Mutating an antibody against a DUF2325 protein

The antibody covers a mixed surface on its target, a DUF2325 domain-containing protein from Lachnospiraceae: a strand bearing both charged and hydrophobic side chains, an acidic stretch leading into it, and the end of the C-terminal helix. All structures and binding outcomes here are computed predictions, and none comes from an assay.

Target sequence: MSVVIVGGHDRMVSQYKKICKEHKCKVKVFTQMRADFCNQIGKPDAVILFTNTVSHKMVRCAVAEAEKNDAEIIRSHTSSQAALNKILSQICA

Starting antibody variable domains: VH: QVQLVESGAEVKKPGSSVKVSCKASGGSKKINIISWVRQAPGQGPEWMGGIIMNSGNAKYAPKFQGRVTITADDFAGTVYMELSSLRSEDTAMYYCAKISFFATANKDDVWGKGTTVTVSS VL: QSVLTQPPSVSAAPGQKVTISCSGSSSDDDLEGVSWYQQLPGTAPKLLIYDASKRPSGIPDRFSGSKSGTSATLGITGLQTGDEADYYCGTVVDSVDYYFVFGGGTKLTVL

Predicted structure:
Amino acid sequence: MSVVIVGGHDRMVSQYKKICKEHKCKVKVFTQMRADFCNQIGKPDAVILFTNTVSHKMVRCAVAEAEKNDAEIIRSHTSSQAALNKILSQICA
Amino acid sequence: QVQLVESGAEVKKPGSSVKVSCKASGGSKKINIISWVRQAPGQGPEWMGGIIMNSGNAKYAPKFQGRVTITADDFAGTVYMELSSLRSEDTAMYYCAKISFFATANKDDVWGKGTTVTVSS
Amino acid sequence: QSVLTQPPSVSAAPGQKVTISCSGSSSDDDLEGVSWYQQLPGTAPKLLIYDASKRPSGIPDRFSGSKSGTSATLGITGLQTGDEADYYCGTVVDSVDYYFVFGGGTKLTVL
Repeated sequence: MSVVIVGGHDRMVSQYKKICKEHKCKVKVFTQMRADFCNQIGKPDAVILFTNTVSHKMVRCAVAEAEKNDAEIIRSHTSSQAALNKILSQICA
Repeated sequence: QVQLVESGAEVKKPGSSVKVSCKASGGSKKINIISWVRQAPGQGPEWMGGIIMNSGNAKYAPKFQGRVTITADDFAGTVYMELSSLRSEDTAMYYCAKISFFATANKDDVWGKGTTVTVSS
Repeated sequence: QSVLTQPPSVSAAPGQKVTISCSGSSSDDDLEGVSWYQQLPGTAPKLLIYDASKRPSGIPDRFSGSKSGTSATLGITGLQTGDEADYYCGTVVDSVDYYFVFGGGTKLTVL
């Protein structure tokens, strides 16, 4: 299982990675727009969008790449550890 | 490319249970979500519940909580829906469909043809 | 439980334009990902619009979707008699647990 997290707070990146590791999920975390962001998304099984913290540019790019690669797009209005755990507990065995 | 086929029509008595199956074939996604939707004559569709096949996690609409059980055999590609304590108002067309209940891009347009469950005395 | 409210019916003449609204009752309703379905008599629902505004392959561009605040809208231009159907919105609800909900439906009559 591989996931890409788009959004959240920079201070949470290590916690997001720890939570994904506990669910045995590979993760890439993008909290801010970068020049190569779109190219680095790859072909995950899911893209998790923390919509409370993302720019419109990041959302458009992430959604376009997810659709192109047939990845699940999961939106969350909150970016807490609890929000991420709720999502991962559903998709990870 | 994904195809969904429900089991055959059923006639049941009030108070009994029904278990309908849905064979899913032709998909390659690791996250595979199958929902059950029913539609009584002259009514709109109702989402009953769904299951994430790879994890076995099922969710149910509040209306059906306690009466419906959705399970999957991921190796067989088969999803089951069991509805208990049947009443005449459970007479409906039952569909399996690729409708996500947590992924917000429901771009898949895959529905079974539906199967009828008739509850009569 | 979340409710998606649609007008029960709309009508217009061939060639005209209609809109069908879908309103959520709760902040838990995810109208960002709203879907629209067409149901012709005797058939399963058919997806017209996903992700609020996107068309699946094979859906003509006279069908459009948009959202604003807590409301979503399906637009149909160049109405044809074959567009006479029931139309449903649907969305994910993210509350205590996840579930999906359909709107109550809108009957489109083409006169």

Numbering runs sequentially along each chain, not by an antibody scheme. Antibody residues are marked heavy or light, and all others belong to the target.

At the start, the first heavy loop lies against M1, D45, D70 and E72, the second meets the helix end at S89 to I91, and the third follows the strand from E72 to R75. The light chain reaches E67, R75 and K86. Each round mutates the best design so far, called the reference, and is compared with it.

Round 1 changes I to F at heavy position 31 and N to D at heavy position 54, and the variant is predicted to bind more weakly. The phenyl ring keeps the isoleucine's contacts with M1, E72 and I91 but loses D45. Heavy N54 hydrogen bonds to the I91 backbone, whereas aspartate, which cannot donate to a carbonyl, only grazes M1. Either loss could contribute.

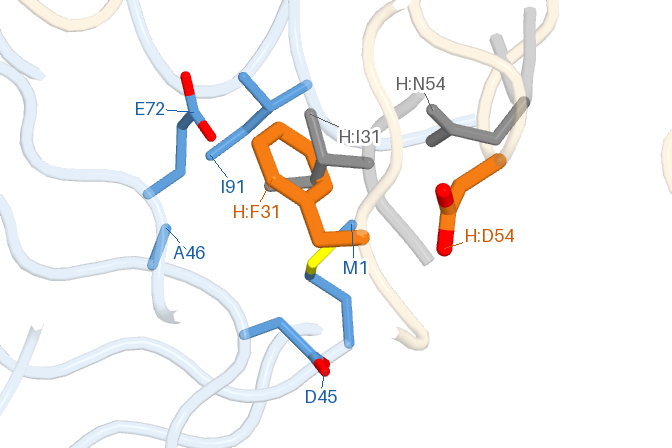
Heavy I31F and N54D near M1, D45, A46, E72 and I91, with old side chains gray, new ones orange and target residues blue. Dashes in these pictures mark polar contacts in a single prediction; the text follows the consensus of the predictions, so the two can differ.

Round 2, with S to V at heavy position 55 and A to G at heavy position 105, is computed to be unfavorable. Valine trades the serine's hydrogen bond to the Q90 backbone for packing against I91, and neighboring heavy N54 loses its bond too. Glycine gives up most of the alanine's contact with I73.

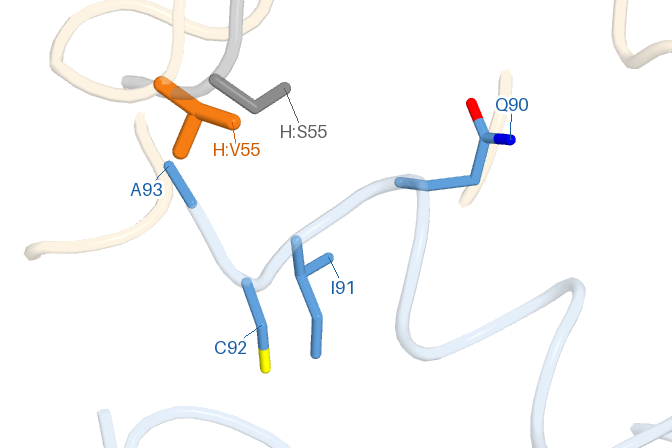
Heavy S55V with Q90, I91, C92 and A93.

Round 3 introduces A to N at heavy position 103 and L to N at light position 31. The variant is predicted to bind more tightly and becomes the reference. Where alanine simply rests against E72, heavy N103 hydrogen bonds to E72 and the I73 backbone and packs against I73. Light N31, replacing a leucine with no steady contact, touches V59 and bonds to R75 through its own backbone. These polar links plausibly outweigh the contacts that heavy T104 and A105 lose, though neither mutation can be credited alone.

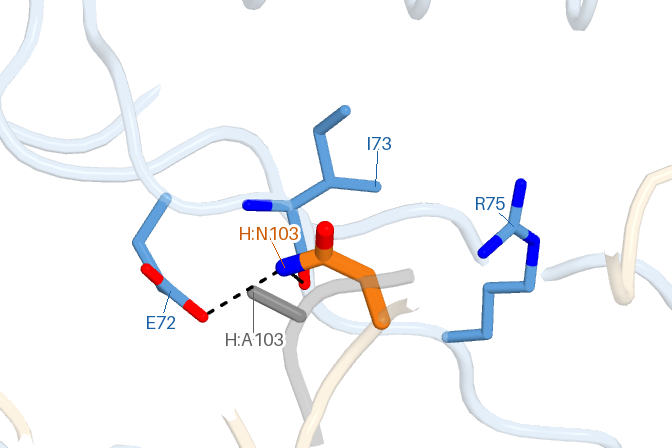
Heavy A103N with E72, I73 and R75, the old antibody laid onto the new pose.

Round 4 pairs F to A at heavy position 102 with V to P at light position 96, and is computed to be strongly unfavorable. Heavy F102 lies across E72, I74 and I91, while alanine scarcely reaches I74. Proline preserves the valine's backbone bond to K86, so lost hydrophobic packing is the likelier cause.

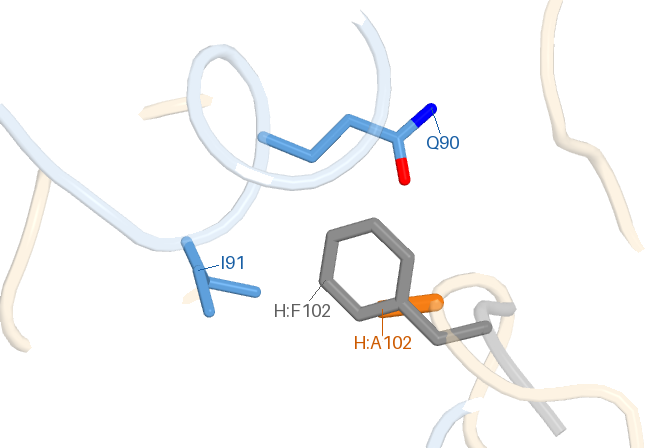
Heavy F102A with Q90 and I91, the old antibody laid onto the new pose.

In round 5, N to Q at heavy position 106 and V to E at light position 96 are together computed to be favorable, and both join the reference. Heavy N106 has no steady contact, but glutamine, one methylene longer, bonds to the A71 backbone and leans on I73. Light E96 keeps the existing backbone bond to K86. The glutamine's reach is the visible gain, although a negative charge near K86 may also help.

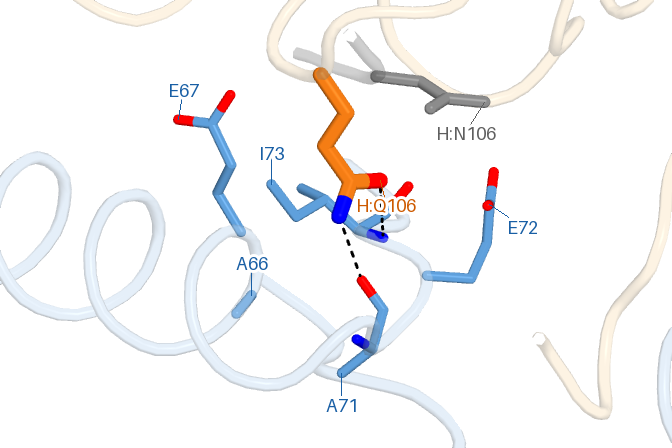
Heavy N106Q with A66, E67, A71, E72 and I73.

Round 6 makes I to T at heavy position 52 and K to R at heavy position 107. Predicted binding is about unchanged, so the reference stays. Threonine exchanges packing on Q90 and I91 for a hydrogen bond to Q90, while heavy K59 loses its own bond to that residue, suggesting an even trade. Arginine, like lysine, only brushes E67.

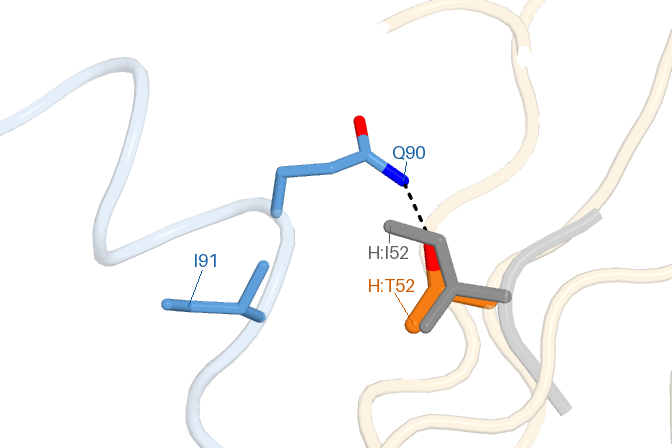
Heavy I52T with Q90 and I91.

Round 7 tries N to R at light position 31 and Y to P at light position 98, a pair computed to be roughly neutral and not kept. Arginine retains the backbone bond to R75, adds bonds to the T51 and V54 backbones, and extends over H56 and V59. Proline forfeits the tyrosine's bond to the R75 backbone, and heavy K59 leaves Q90. The gains and losses may cancel.

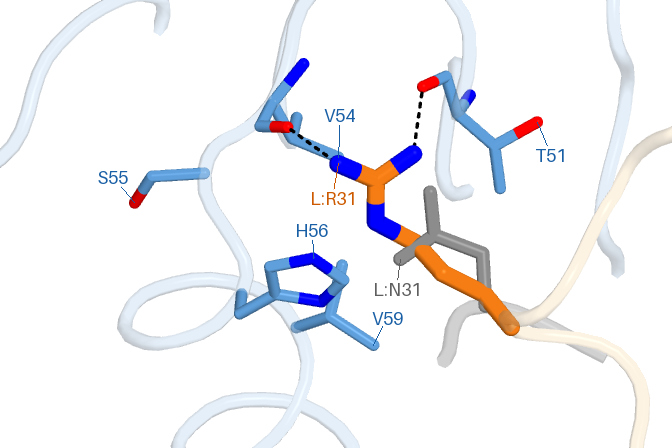
Light N31R with T51, V54, S55, H56 and V59.

With N to P at heavy position 54 and Y to Q at light position 98, the round 8 variant is predicted to bind more weakly. Glutamine reproduces the tyrosine's bond to the R75 backbone. Proline loses the asparagine's bond to I91 and restricts the loop's shape, making it the more obvious suspect.

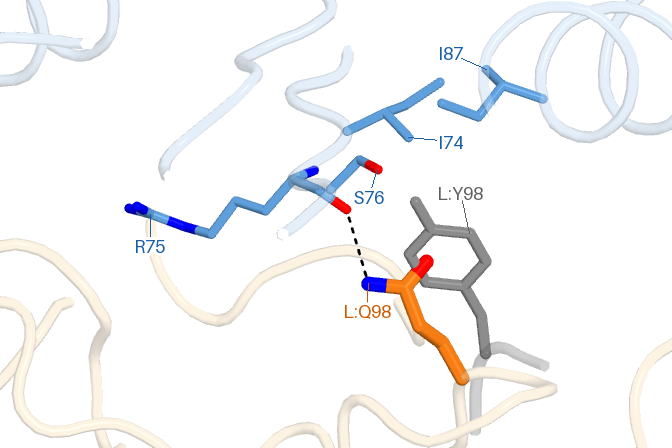
Light Y98Q with I74, R75, S76 and I87.

Round 9 combines S to I at heavy position 55 with D to T at light position 97, and is computed to be unfavorable. Isoleucine contacts I91 and A93, but the serine's bond to Q90 disappears along with that of heavy N54 to I91. Light position 97 stays marginal, near K86. As with valine, added hydrophobic bulk seems a poor substitute for bonds to the helix end.

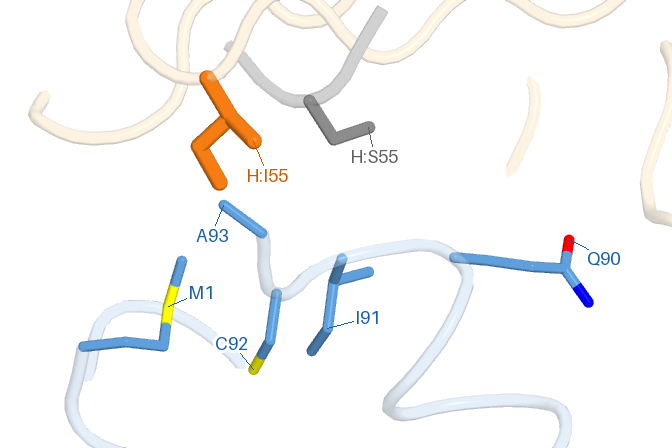
Heavy S55I with M1, Q90, I91, C92 and A93.

Round 10 changes K to S at heavy position 29 and N to S at heavy position 54. This variant is predicted to bind much more weakly. Heavy K29 lies along D70 and E72 and forms a salt bridge with E72, and serine has neither the length nor the charge to do so. The bond from heavy position 54 to I91 also goes, so this round cannot apportion the loss.

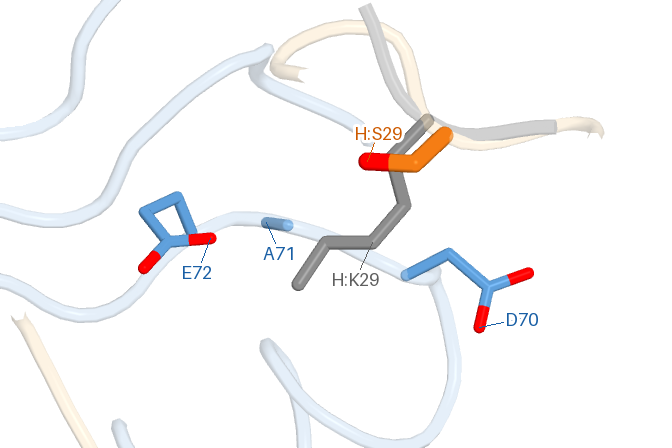
Heavy K29S with D70, A71 and E72.

In round 11, S to V at heavy position 28 with I to P at heavy position 31 is computed to be unfavorable. Neither residue at heavy position 28 engages the target steadily. Proline keeps E72 and I91 but misses M1, D45 and A46, which suggests that the isoleucine's broader coverage matters.

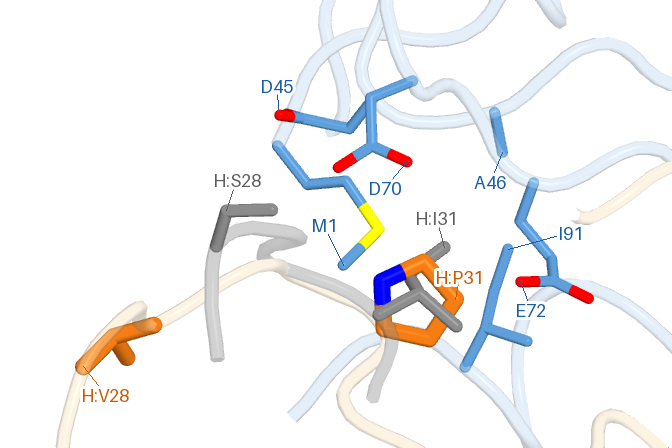
Heavy I31P and S28V with M1, D45, A46, D70, E72 and I91.

Round 12 brings N to G at heavy position 54 and F to L at heavy position 102, and the antibody is predicted to bind more weakly. Glycine drops the bond to I91. Leucine settles against Q90 instead of E72, I74 and I91, and heavy N103 loses its bond to E72. Hydrophobicity alone may not replace the ring's shape.

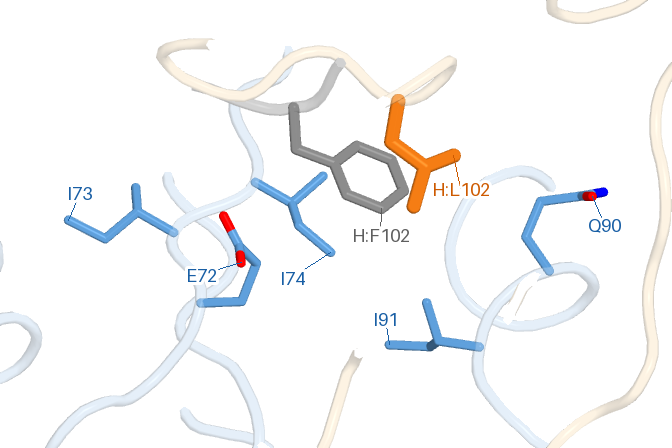
Heavy F102L with E72, I73, I74, Q90 and I91.

Round 13, S to W at heavy position 55 plus N to T at heavy position 57, is computed to be strongly unfavorable. Tryptophan spreads over I91, C92 and A93 without the serine's bond to Q90, and threonine loses the asparagine's bonds to the S89 and Q90 backbones. Heavy N54 loses its bond as well, so the likely cause is the collapse of this polar network.

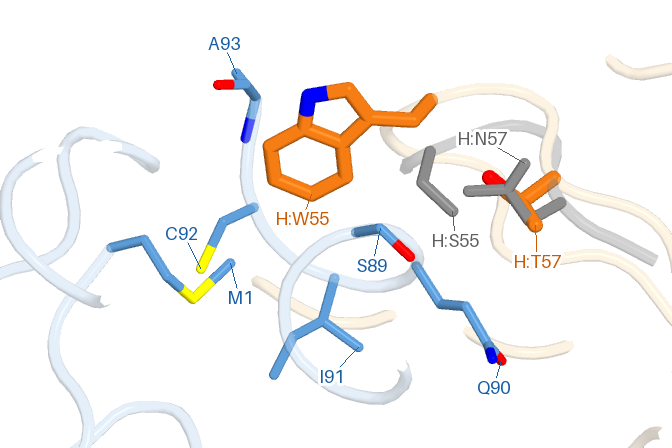
Heavy S55W and N57T with M1, S89, Q90, I91, C92 and A93.

Round 14 combines N to S at heavy position 54 with D to E at light position 94. Predicted binding is essentially unchanged, and the reference stands. Serine again loses the I91 bond, while glutamate turns a glancing contact into packing on S76 and H77 and hydrogen bonds to H77. Either this compensates, or the serine costs little, which would point to heavy K29 as the main loss in round 10.

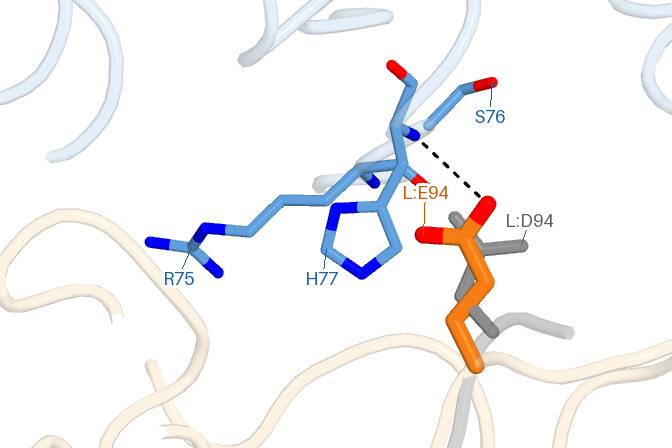
Light D94E with R75, S76 and H77.

Round 15 makes S to N at heavy position 100 and Y to H at light position 50, and the variant is predicted to bind far more weakly. In the reference, heavy S100 hydrogen bonds to E72, and light Y50, a framework residue, bonds to and rests on E67. The variant cannot be placed reliably on the target, so the fate of those contacts is unknown.

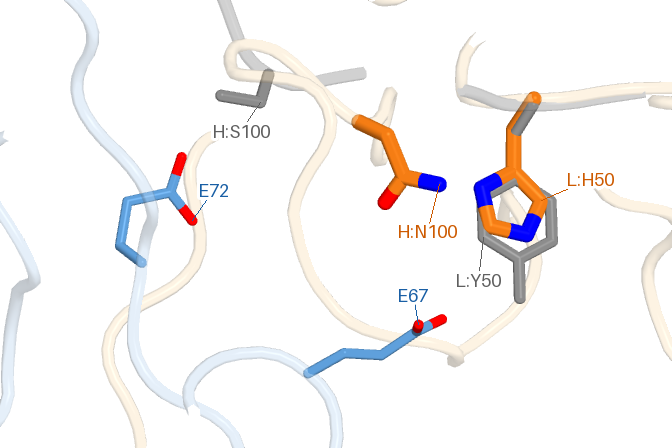
Light Y50H and heavy S100N with E67 and E72, the variant laid onto the reference pose.

In round 16, G to D at light position 33 and D to E at light position 97 are jointly computed to be highly unfavorable. The original residues only skim R75 and K86, respectively, and no dependable binding mode emerges for the variant. The contacts do not explain this result, though the glycine's site may lack room for a side chain.

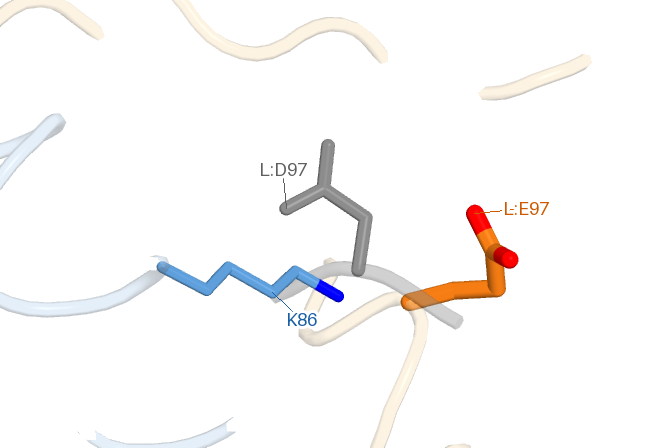
Light D97E with K86, the variant laid onto the reference pose.

Round 17 tests D to H at light position 30 and K to Q at light position 54. The pair is computed to be about neutral and is not adopted. A faint contact with H56 vanishes, as do the lysine's salt bridge to E67 and the hold of light Y50 on that residue. E67 may therefore be a secondary anchor, or new packing elsewhere on V63 and H77 may compensate.

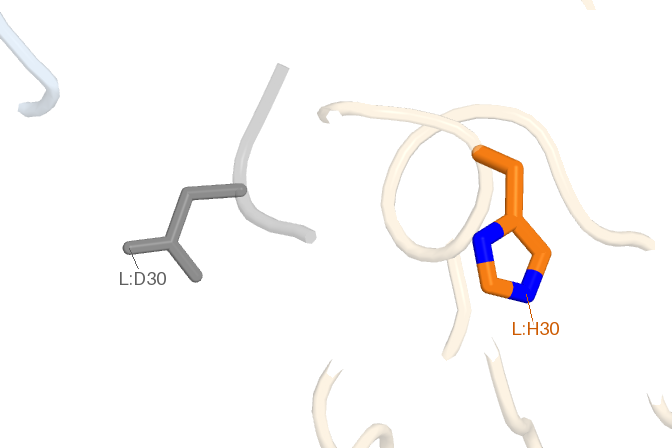
Light D30H, the old antibody laid onto the new pose, with no target residue close enough to draw.

Round 18 changes N to D at light position 31 and G to Q at light position 33, giving a variant predicted to bind much more weakly. In the reference, light N31 touches T51 and bonds to R75, which light G33 grazes. The variant's placement is too uncertain to read contacts from. Replacement of the glycine is shared with round 16, which implicates it without isolating it.

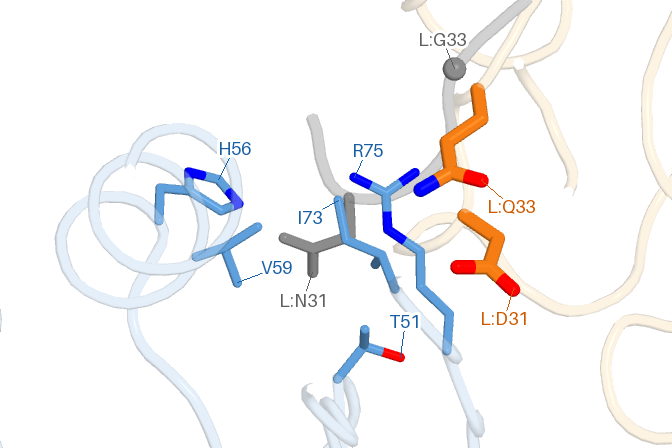
Light N31D and G33Q with T51, H56, V59, I73 and R75, the variant laid onto the reference pose.

The best design overall is the reference from round 5, which has a confidently modelled interface and is predicted to bind more tightly than the start. It carries A to N at heavy position 103, N to Q at heavy position 106, L to N at light position 31 and V to E at light position 96.

Final sequence: VH: QVQLVESGAEVKKPGSSVKVSCKASGGSKKINIISWVRQAPGQGPEWMGGIIMNSGNAKYAPKFQGRVTITADDFAGTVYMELSSLRSEDTAMYYCAKISFFNTAQKDDVWGKGTTVTVSS VL: QSVLTQPPSVSAAPGQKVTISCSGSSSDDDNEGVSWYQQLPGTAPKLLIYDASKRPSGIPDRFSGSKSGTSATLGITGLQTGDEADYYCGTVVDSEDYYFVFGGGTKLTVL

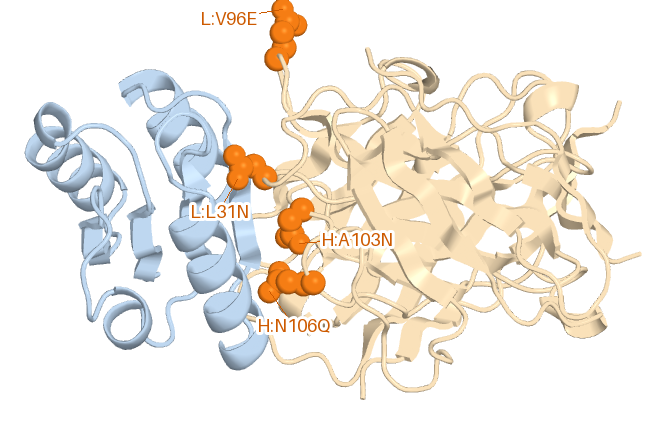
The final complex, with the target pale blue, the antibody pale orange and side chains that differ from the start as orange spheres.

Against this target, the predictions favor hydrogen bonds to exposed backbone around a compact hydrophobic contact, bearing in mind that every mutation is tested in a pair. Amides at heavy positions 103 and 106 suit the stretch from A71 to I73, while heavy F102 and I31 supply an aromatic ring and a branched side chain against I91. The helix end prefers small polar residues, especially heavy S55 and N57, with less certain support for heavy N54. The acidic D70 and E72 suit a long, positive side chain at heavy position 29. In the light chain, asparagine and perhaps arginine fit position 31, while position 96 meets K86 through its backbone.

The predictions argue against hydrophobic bulk at heavy position 55, shrinking heavy F102, removing the charge of heavy K29, replacing light G33, and altering heavy S100 and light Y50 together.